The starting design was a nanobody modelled against the ribosomal silencing factor RsfS from Eubacteriales. Its CDR3 lay across the target's strands and neighbouring loops, with CDR2 against a helical region and CDR1 at the edge of the site.

Target sequence: MSENKYLRTIVKALDDKKGNDIRVIRISEISSMCDYLVIADGSNRNQVQAMCNNVEHAMREAGAEMKNREGYANGGWILLDYYDIIIHVFSEKERSFYDLDNIWRDGELLRLGEY

Starting nanobody: EVQLVESGGGLVQAGDSLRLSCTASGRTFGIIAMAWFRQAPGKEREFVSVIIWGSGRTDYADSVRGRFSISADSAKNTVYLQMNSLKPEDTAVYYCAVNSNPRKLGLPPEGNYDHWGQGTQVTVSS

Predicted complex (target, then binder):
């Protein structure tokens, strides 16, 4: 397996809380800031918080240490920083507003099974 | 690394218009937002306007809404600030800023701007 071992853990944790349109983008060839972005949305801010809580729980069980978390109290856009992997979880409205998927379209969108 | 160069500042009379431009060069992918800020002598820097790079959505400080317009030419990596109906209180150094850091939240207008231009002086005489 040539991709980061935690990607599957993150995606499963987001999906278990019914996260929408979960995307994994490898950006290591176009950015030095991190290797991967994981982008998803929830239908409302409470679901976004629940998705992030589940990621944090699953990652802790897998032995991963979180570097930083931002935006949790608001819940409209939460960032979870796991060093090489940066996770962005939005409410549906805010995902459309910021459109990070389009901003990072030159990265490599990974399909299920590629990680 | 991204570099920002502002231009278009100058001395004008109240009621005049002026157009500022800011060109991003270097590593220009991953830009989330580009914004204008301004700082008058003895005052804190304040938000003026922002454009969200992916969606094209814009926002403005209340003090300039209806008079200023932000736009972008993504082919040139350039953002513009059209300033109409200028007032003496618009006198300031105007700064272009970019949010390009995927490790930080960058919600406008308070966004986390990781690169700034040198500024361009706008002076509006009465």
């Amino acid at each position: 397996m040539s991709e980061n071992k935690y990607l599957r853990t993150i995606v499963k944790a987001l999906d278990d809380k019914k996260g929408n349109d979960i995307r994994v983008i490898r950006i290591s060839e176009i950015s030095s800031m991190c290797d991967y972005l994981v982008i998803a949305d929830g239908s409302n801010r409470n679901q976004v918080q629940a998705m992030c809580n589940n990621v944090e729980h699953a990652m802790r069980e897998a032995g991963a240490e979180m570097k930083n978390r931002e935006g949790y109290a608001n819940g409209g856009w939460i960032l979870l920083d796991y060093y090489d992997i940066i996770i962005h979880v939005f409410s549906e409205k805010e995902r459309s507003f910021y459109d990070l998927d389009n901003i990072w379209r030159d990265g490599e969108l990974l399909r299920l099974g590629e990680y | 690394e991204v570099q920002l160069v502002e231009s278009g500042g100058g001395l004008v009379q109240a009621g005049d218009s002026l157009r500022l431009s800011c060109t991003a060069s270097g590593r220009t992918f991953g830009i989330i937002a580009m914004a204008w800020f301004r700082q008058a002598p003895g005052k804190e820097r304040e938000f003026v306007s922002v454009i969200i790079w992916g969606s094209g959505r814009t926002d403005y400080a209340d003090s300039v809404r209806g008079r200023f317009s932000i736009s972008a030419d993504s082919a040139k990596n350039t953002v513009y600030l059209q300033m109409n109906s200028l007032k003496p209180e618009d006198t300031a150094v105007y700064y272009c800023a970019v949010n390009s850091n995927p490790r930080k939240l960058g919600l406008p207008p308070e966004g986390n701007y990781d690169h700034w231009g040198q500024g361009t002086q706008v002076t509006v005489s009465s």

Residues are numbered sequentially along each chain, not by an antibody scheme. In CDR3, Pro102 rested on the target's Met33 and Trp104, Arg103 formed a salt bridge with target Asp81, and Leu105 covered target Glu70, Trp77 and Leu79. From CDR2, Ile52, Ser55 and Arg57 gathered around target Phe97. All structures and effects described here came from calculation rather than experiment. Each candidate was made from, and compared with, the best design so far, called the template.

The first candidate combined I52T, R103G, K104L and L105N and was predicted to be very harmful. No reliable pose emerged. Arg103's salt bridge and the hydrophobic side chains of Ile52 and Leu105 were removed together, so the blame could not be divided.

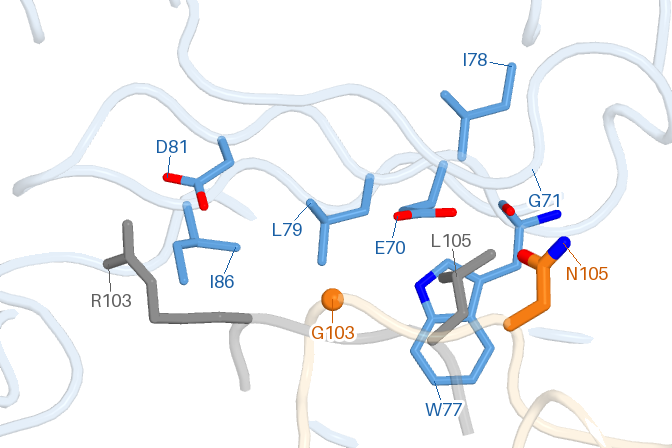
R103G and L105N near target Glu70, Trp77, Leu79 and Asp81, with old side chains gray, new ones orange and target residues blue. Here and below, any dashes link polar atoms that lie close in one sampled model; the discussion ignores those that don't recur across predictions.

G30R, N101D, P102K and D114L together were disfavored by the calculation, and the binder's position became uncertain. A charged lysine may have been a poor substitute for Pro102 against target Met33 and Trp104, although the other mutations could have contributed.

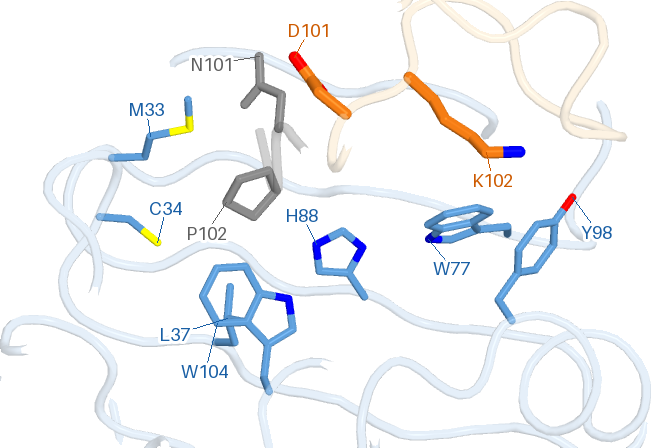
P102K and N101D, laid onto the earlier pose, near target Met33, His88 and Trp104.

L107N was predicted to be helpful. Leucine had lain against target Trp77 and Tyr98, whereas asparagine kept only Trp77. The contacts did not explain the gain, but evidently the position could accept a polar group. This candidate became the template.

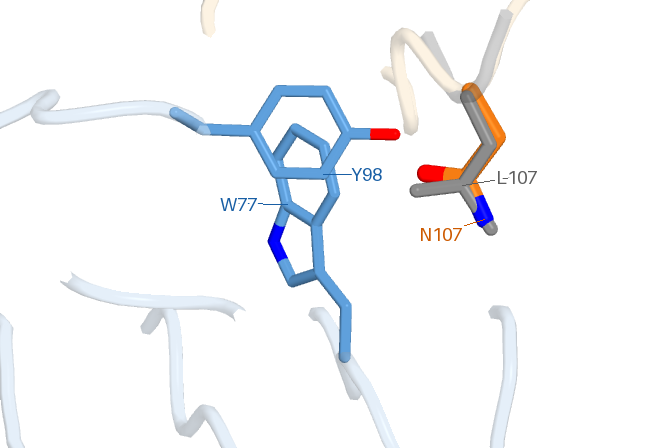
L107N beside target Trp77 and Tyr98.

With G54R, the modelled interaction got much weaker. Gly54 had only grazed the target. The arginine reached target Ile103 but also came close to target Arg105, and in this arrangement repulsion between the positive charges may have outweighed the added packing. The template was kept.

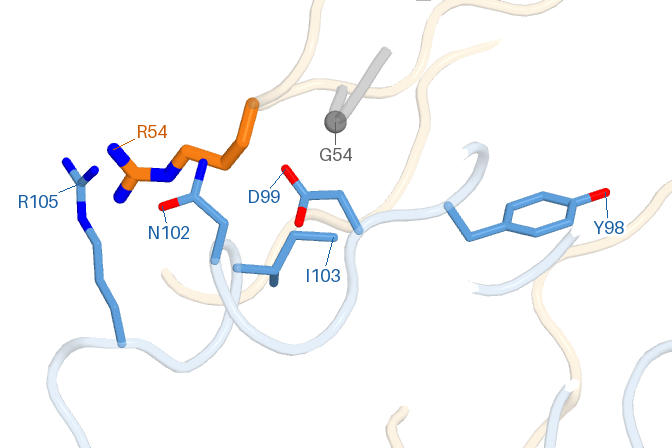
G54R among target Asp99, Asn102, Ile103 and Arg105.

The pair L105I and P108G was predicted to destabilize the complex. Isoleucine preserved the leucine's contacts and also touched target Leu79. Glycine, however, gave up Pro108's contact with target Tyr98, while Asn107 left target Trp77. A more flexible loop was a possible, unproven cause.

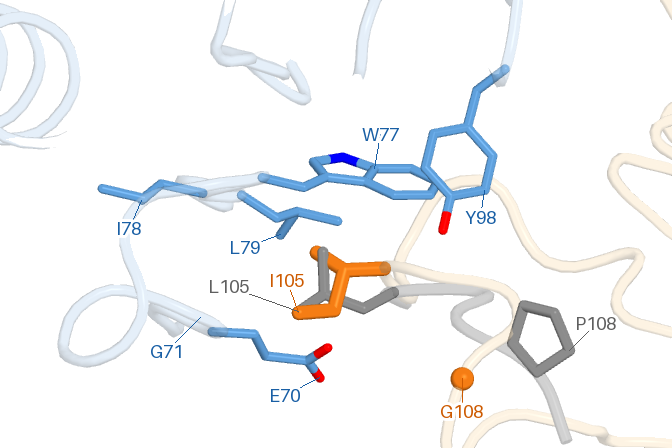
L105I and P108G with target Glu70, Trp77, Leu79 and Tyr98.

A candidate carrying I32L, P102F, K104G and E110S was strongly disfavored and could not be placed with confidence. In the template, Ile32 touched target Leu100 and Lys104 paired with target Glu70. Losing that charge pair, or crowding Pro102's site with a phenyl ring, might have mattered.

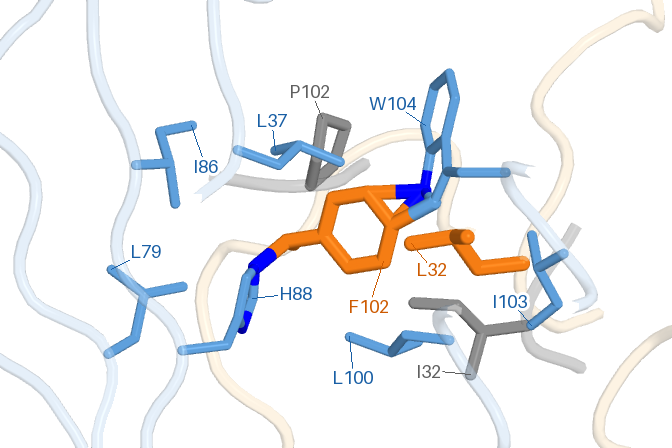
P102F and I32L near target His88, Leu100, Ile103 and Trp104.

F29I was predicted to be harmless but brought no clear benefit, and it was not kept. Both side chains met target Ile30, and isoleucine traded a contact with target Asp106 for one with target Trp104, apparently an even exchange.

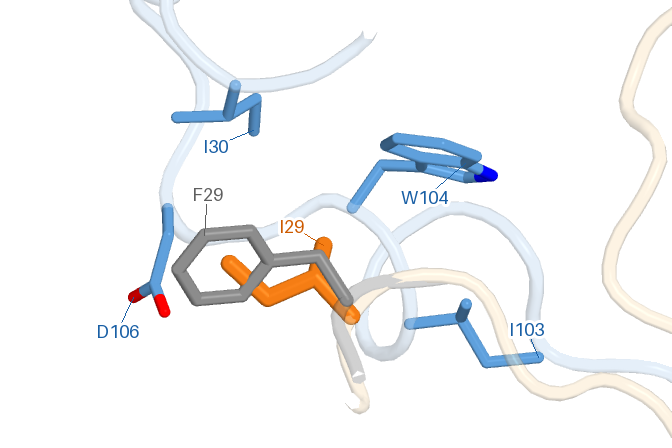
F29I beside target Ile30, Trp104 and Asp106.

F29S, G54P, G106L and N107Y were jointly expected to reduce affinity. Pro54 reached target Ile103, Leu106 lay on target Trp77 and Tyr98, and Tyr107 shifted from Trp77 to Tyr98. Meanwhile, the small Ser29 hardly reached target Ile30, Ser55 lost its packing and hydrogen bond with target Phe97, and Pro108 left Tyr98. The added bulk seemed to displace existing contacts.

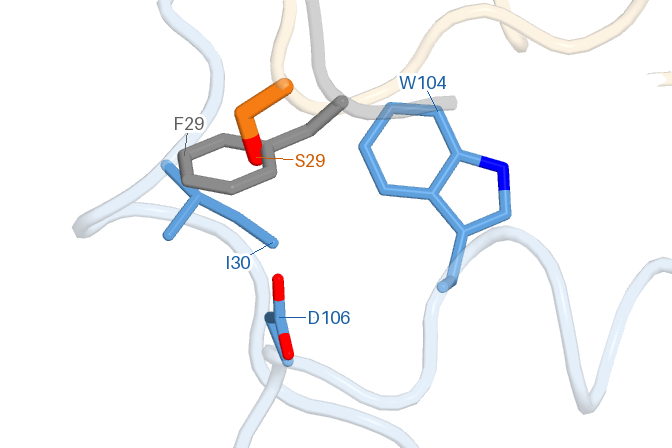
F29S near target Ile30, Trp104 and Asp106.

K104M alone weakened the modelled interaction. Lysine's salt bridge with target Glu70 gave way to a neutral side chain that only brushed Glu70 and Leu79, and Ser55 lost its packing on target Phe97. The charge pair was probably useful in this template.

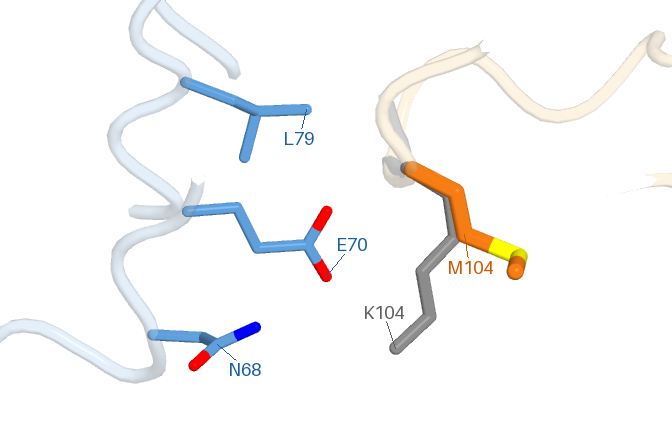
K104M near target Asn68, Glu70 and Leu79.

The calculation heavily disfavored S100I with N101G, yielding no trustworthy pose. Ser100 had scarcely met the target and Asn101 had rested on target Met33. Such modest contacts suggested that the mutations disturbed the shape of CDR3 just ahead of Pro102.

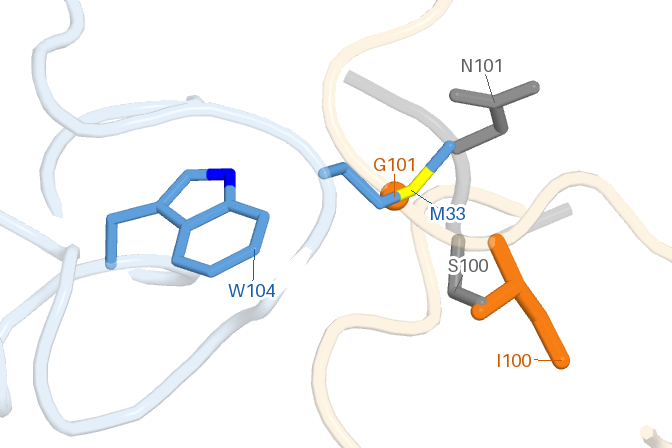
N101G and S100I near target Met33 and Trp104.

F29I returned with P108D, and the pair was predicted to stabilize the complex. Ile29 again met target Ile30 and Trp104. Asp108 made no lasting contact, but Asn107 took over the proline's contact with target Tyr98. Since F29I alone had been neutral, the gain probably came from P108D or from the combination. Both entered the template.

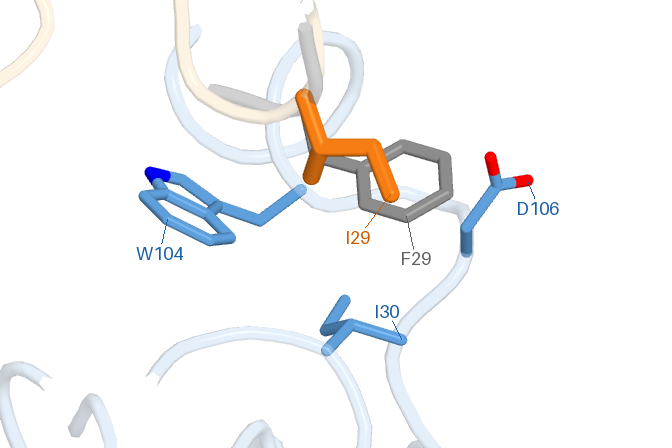
F29I with target Ile30, Trp104 and Asp106.

R57E with N101D was expected to enhance affinity, and both were carried forward. Glu57 still lay against target Phe97, and Asp101 against target Met33. The binder became more negative, but the unchanged contacts offered no explanation for the improvement.

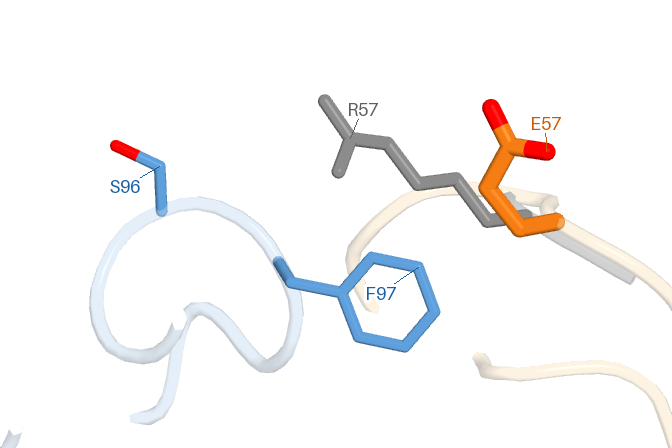
R57E beside target Ser96 and Phe97.

The combination of G54R, S100N, K104M and L105I was favored by the calculation and became the template. This time Arg54 formed a salt bridge with target Asp99, hydrogen-bonded to target Asn102 and lay along target Tyr98 and Ile103. Lys104 had already lost its salt bridge in the preceding template, so methionine presumably cost little. Ile105 kept the leucine's contacts, and Asn100 had no stable partner. Arg27 gained target Met33 and Ile32 gained target Trp77, while Ser55 lost its hydrogen bond and Asp101 its packing. No single mutation could be credited, but two that had been disfavored alone were accommodated in this changed setting.

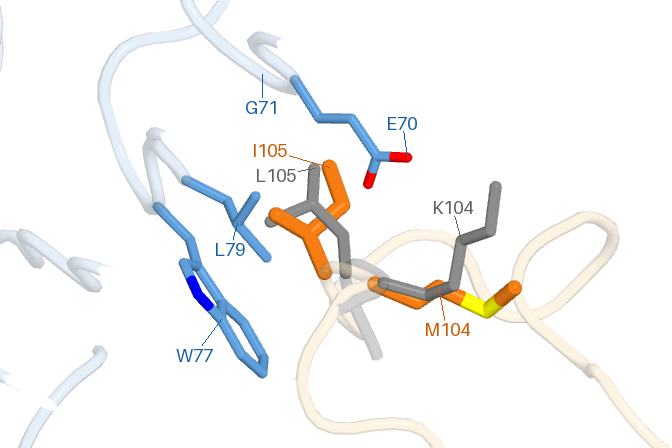
L105I and K104M with target Glu70, Trp77 and Leu79.

R103K with G106L was predicted to destabilize the complex severely. Lysine kept the hydrogen bond to the backbone of target Met33 but lost the one to target Tyr83 and the salt bridge with target Asp81. Arginine's broad guanidinium group can serve several partners at once, which a single amino group does less readily. Leu106 settled on target Trp77 and Tyr98, while Arg54 lost its hold on Tyr98 and Asn102.

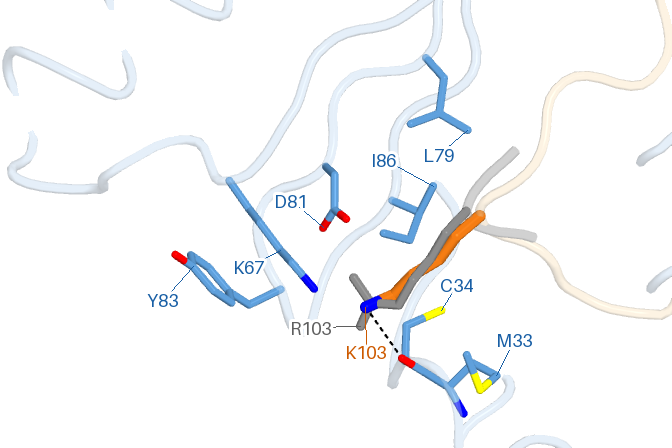
R103K among target Met33, Lys67, Asp81 and Tyr83.

G106L by itself was predicted to be harmful. Like glycine, the leucine only skimmed target Trp77 and Tyr98, and Asn107 lost contact with both rings. The loop may have needed glycine's small size or backbone freedom. The milder penalty suggested that R103K had added to the previous candidate's loss.

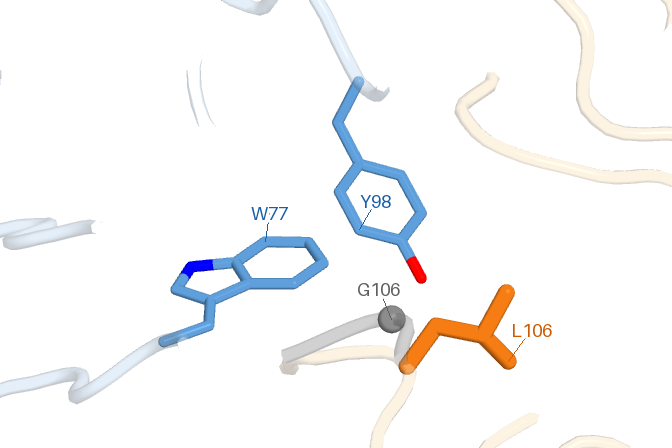
G106L beside target Trp77 and Tyr98.

D101F with P102M was expected to reduce affinity greatly. Phe101 gained target Met33 and Trp104, but Met102 moved from Trp104 toward target Cys34 and Ile86, and the backbone hydrogen bond to target His88 disappeared. Arg103 gained a salt bridge with target Glu70, yet Arg27, Ile32 and Ile52 each lost a contact. The larger side chains appeared to unsettle the fit.

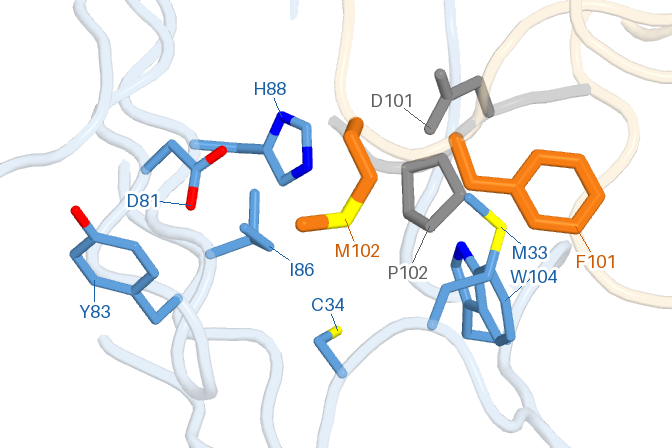
P102M and D101F near target Met33, Cys34, His88 and Trp104.

The best design overall carried F29I, G54R, R57E, S100N, N101D, K104M, L105I, L107N and P108D. The calculation favored it far above the start and gave it a confident interface, in which Asn107 also hydrogen-bonded to target Glu94.

Final nanobody: EVQLVESGGGLVQAGDSLRLSCTASGRTIGIIAMAWFRQAPGKEREFVSVIIWRSGETDYADSVRGRFSISADSAKNTVYLQMNSLKPEDTAVYYCAVNNDPRMIGNDPEGNYDHWGQGTQVTVSS

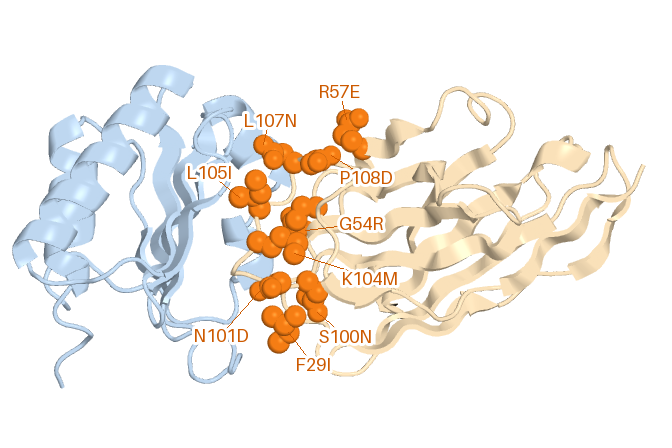
The final complex, with the target pale blue, the binder pale orange and side chains that differ from the start as orange spheres.

For this target, the predictions favored a CDR3 with proline at 102 against target Met33 and Trp104, arginine at 103 pairing with target Asp81, and leucine or isoleucine at 105 over target Trp77 and Leu79. Every candidate replacing Pro102 or Arg103 was disfavored, though neither was changed alone. Glycine suited position 106, and asparagine suited 107 beside target Trp77, Tyr98 and Glu94.

Outside CDR3, the favored designs kept Ile52 on target Phe97 and Tyr98, with a hydrophobic residue at 29 on target Ile30. Charge depended on its surroundings: arginine at 54 featured in a favored design when it reached target Asp99 rather than Arg105, and lysine at 104 seemed to matter while it paired with target Glu70. Acidic residues were accepted at 57, 101 and 108. The predictions argued against bulky hydrophobic substitutions at 100 to 102 and at 106, where new contacts, when they formed, came with the loss of existing ones.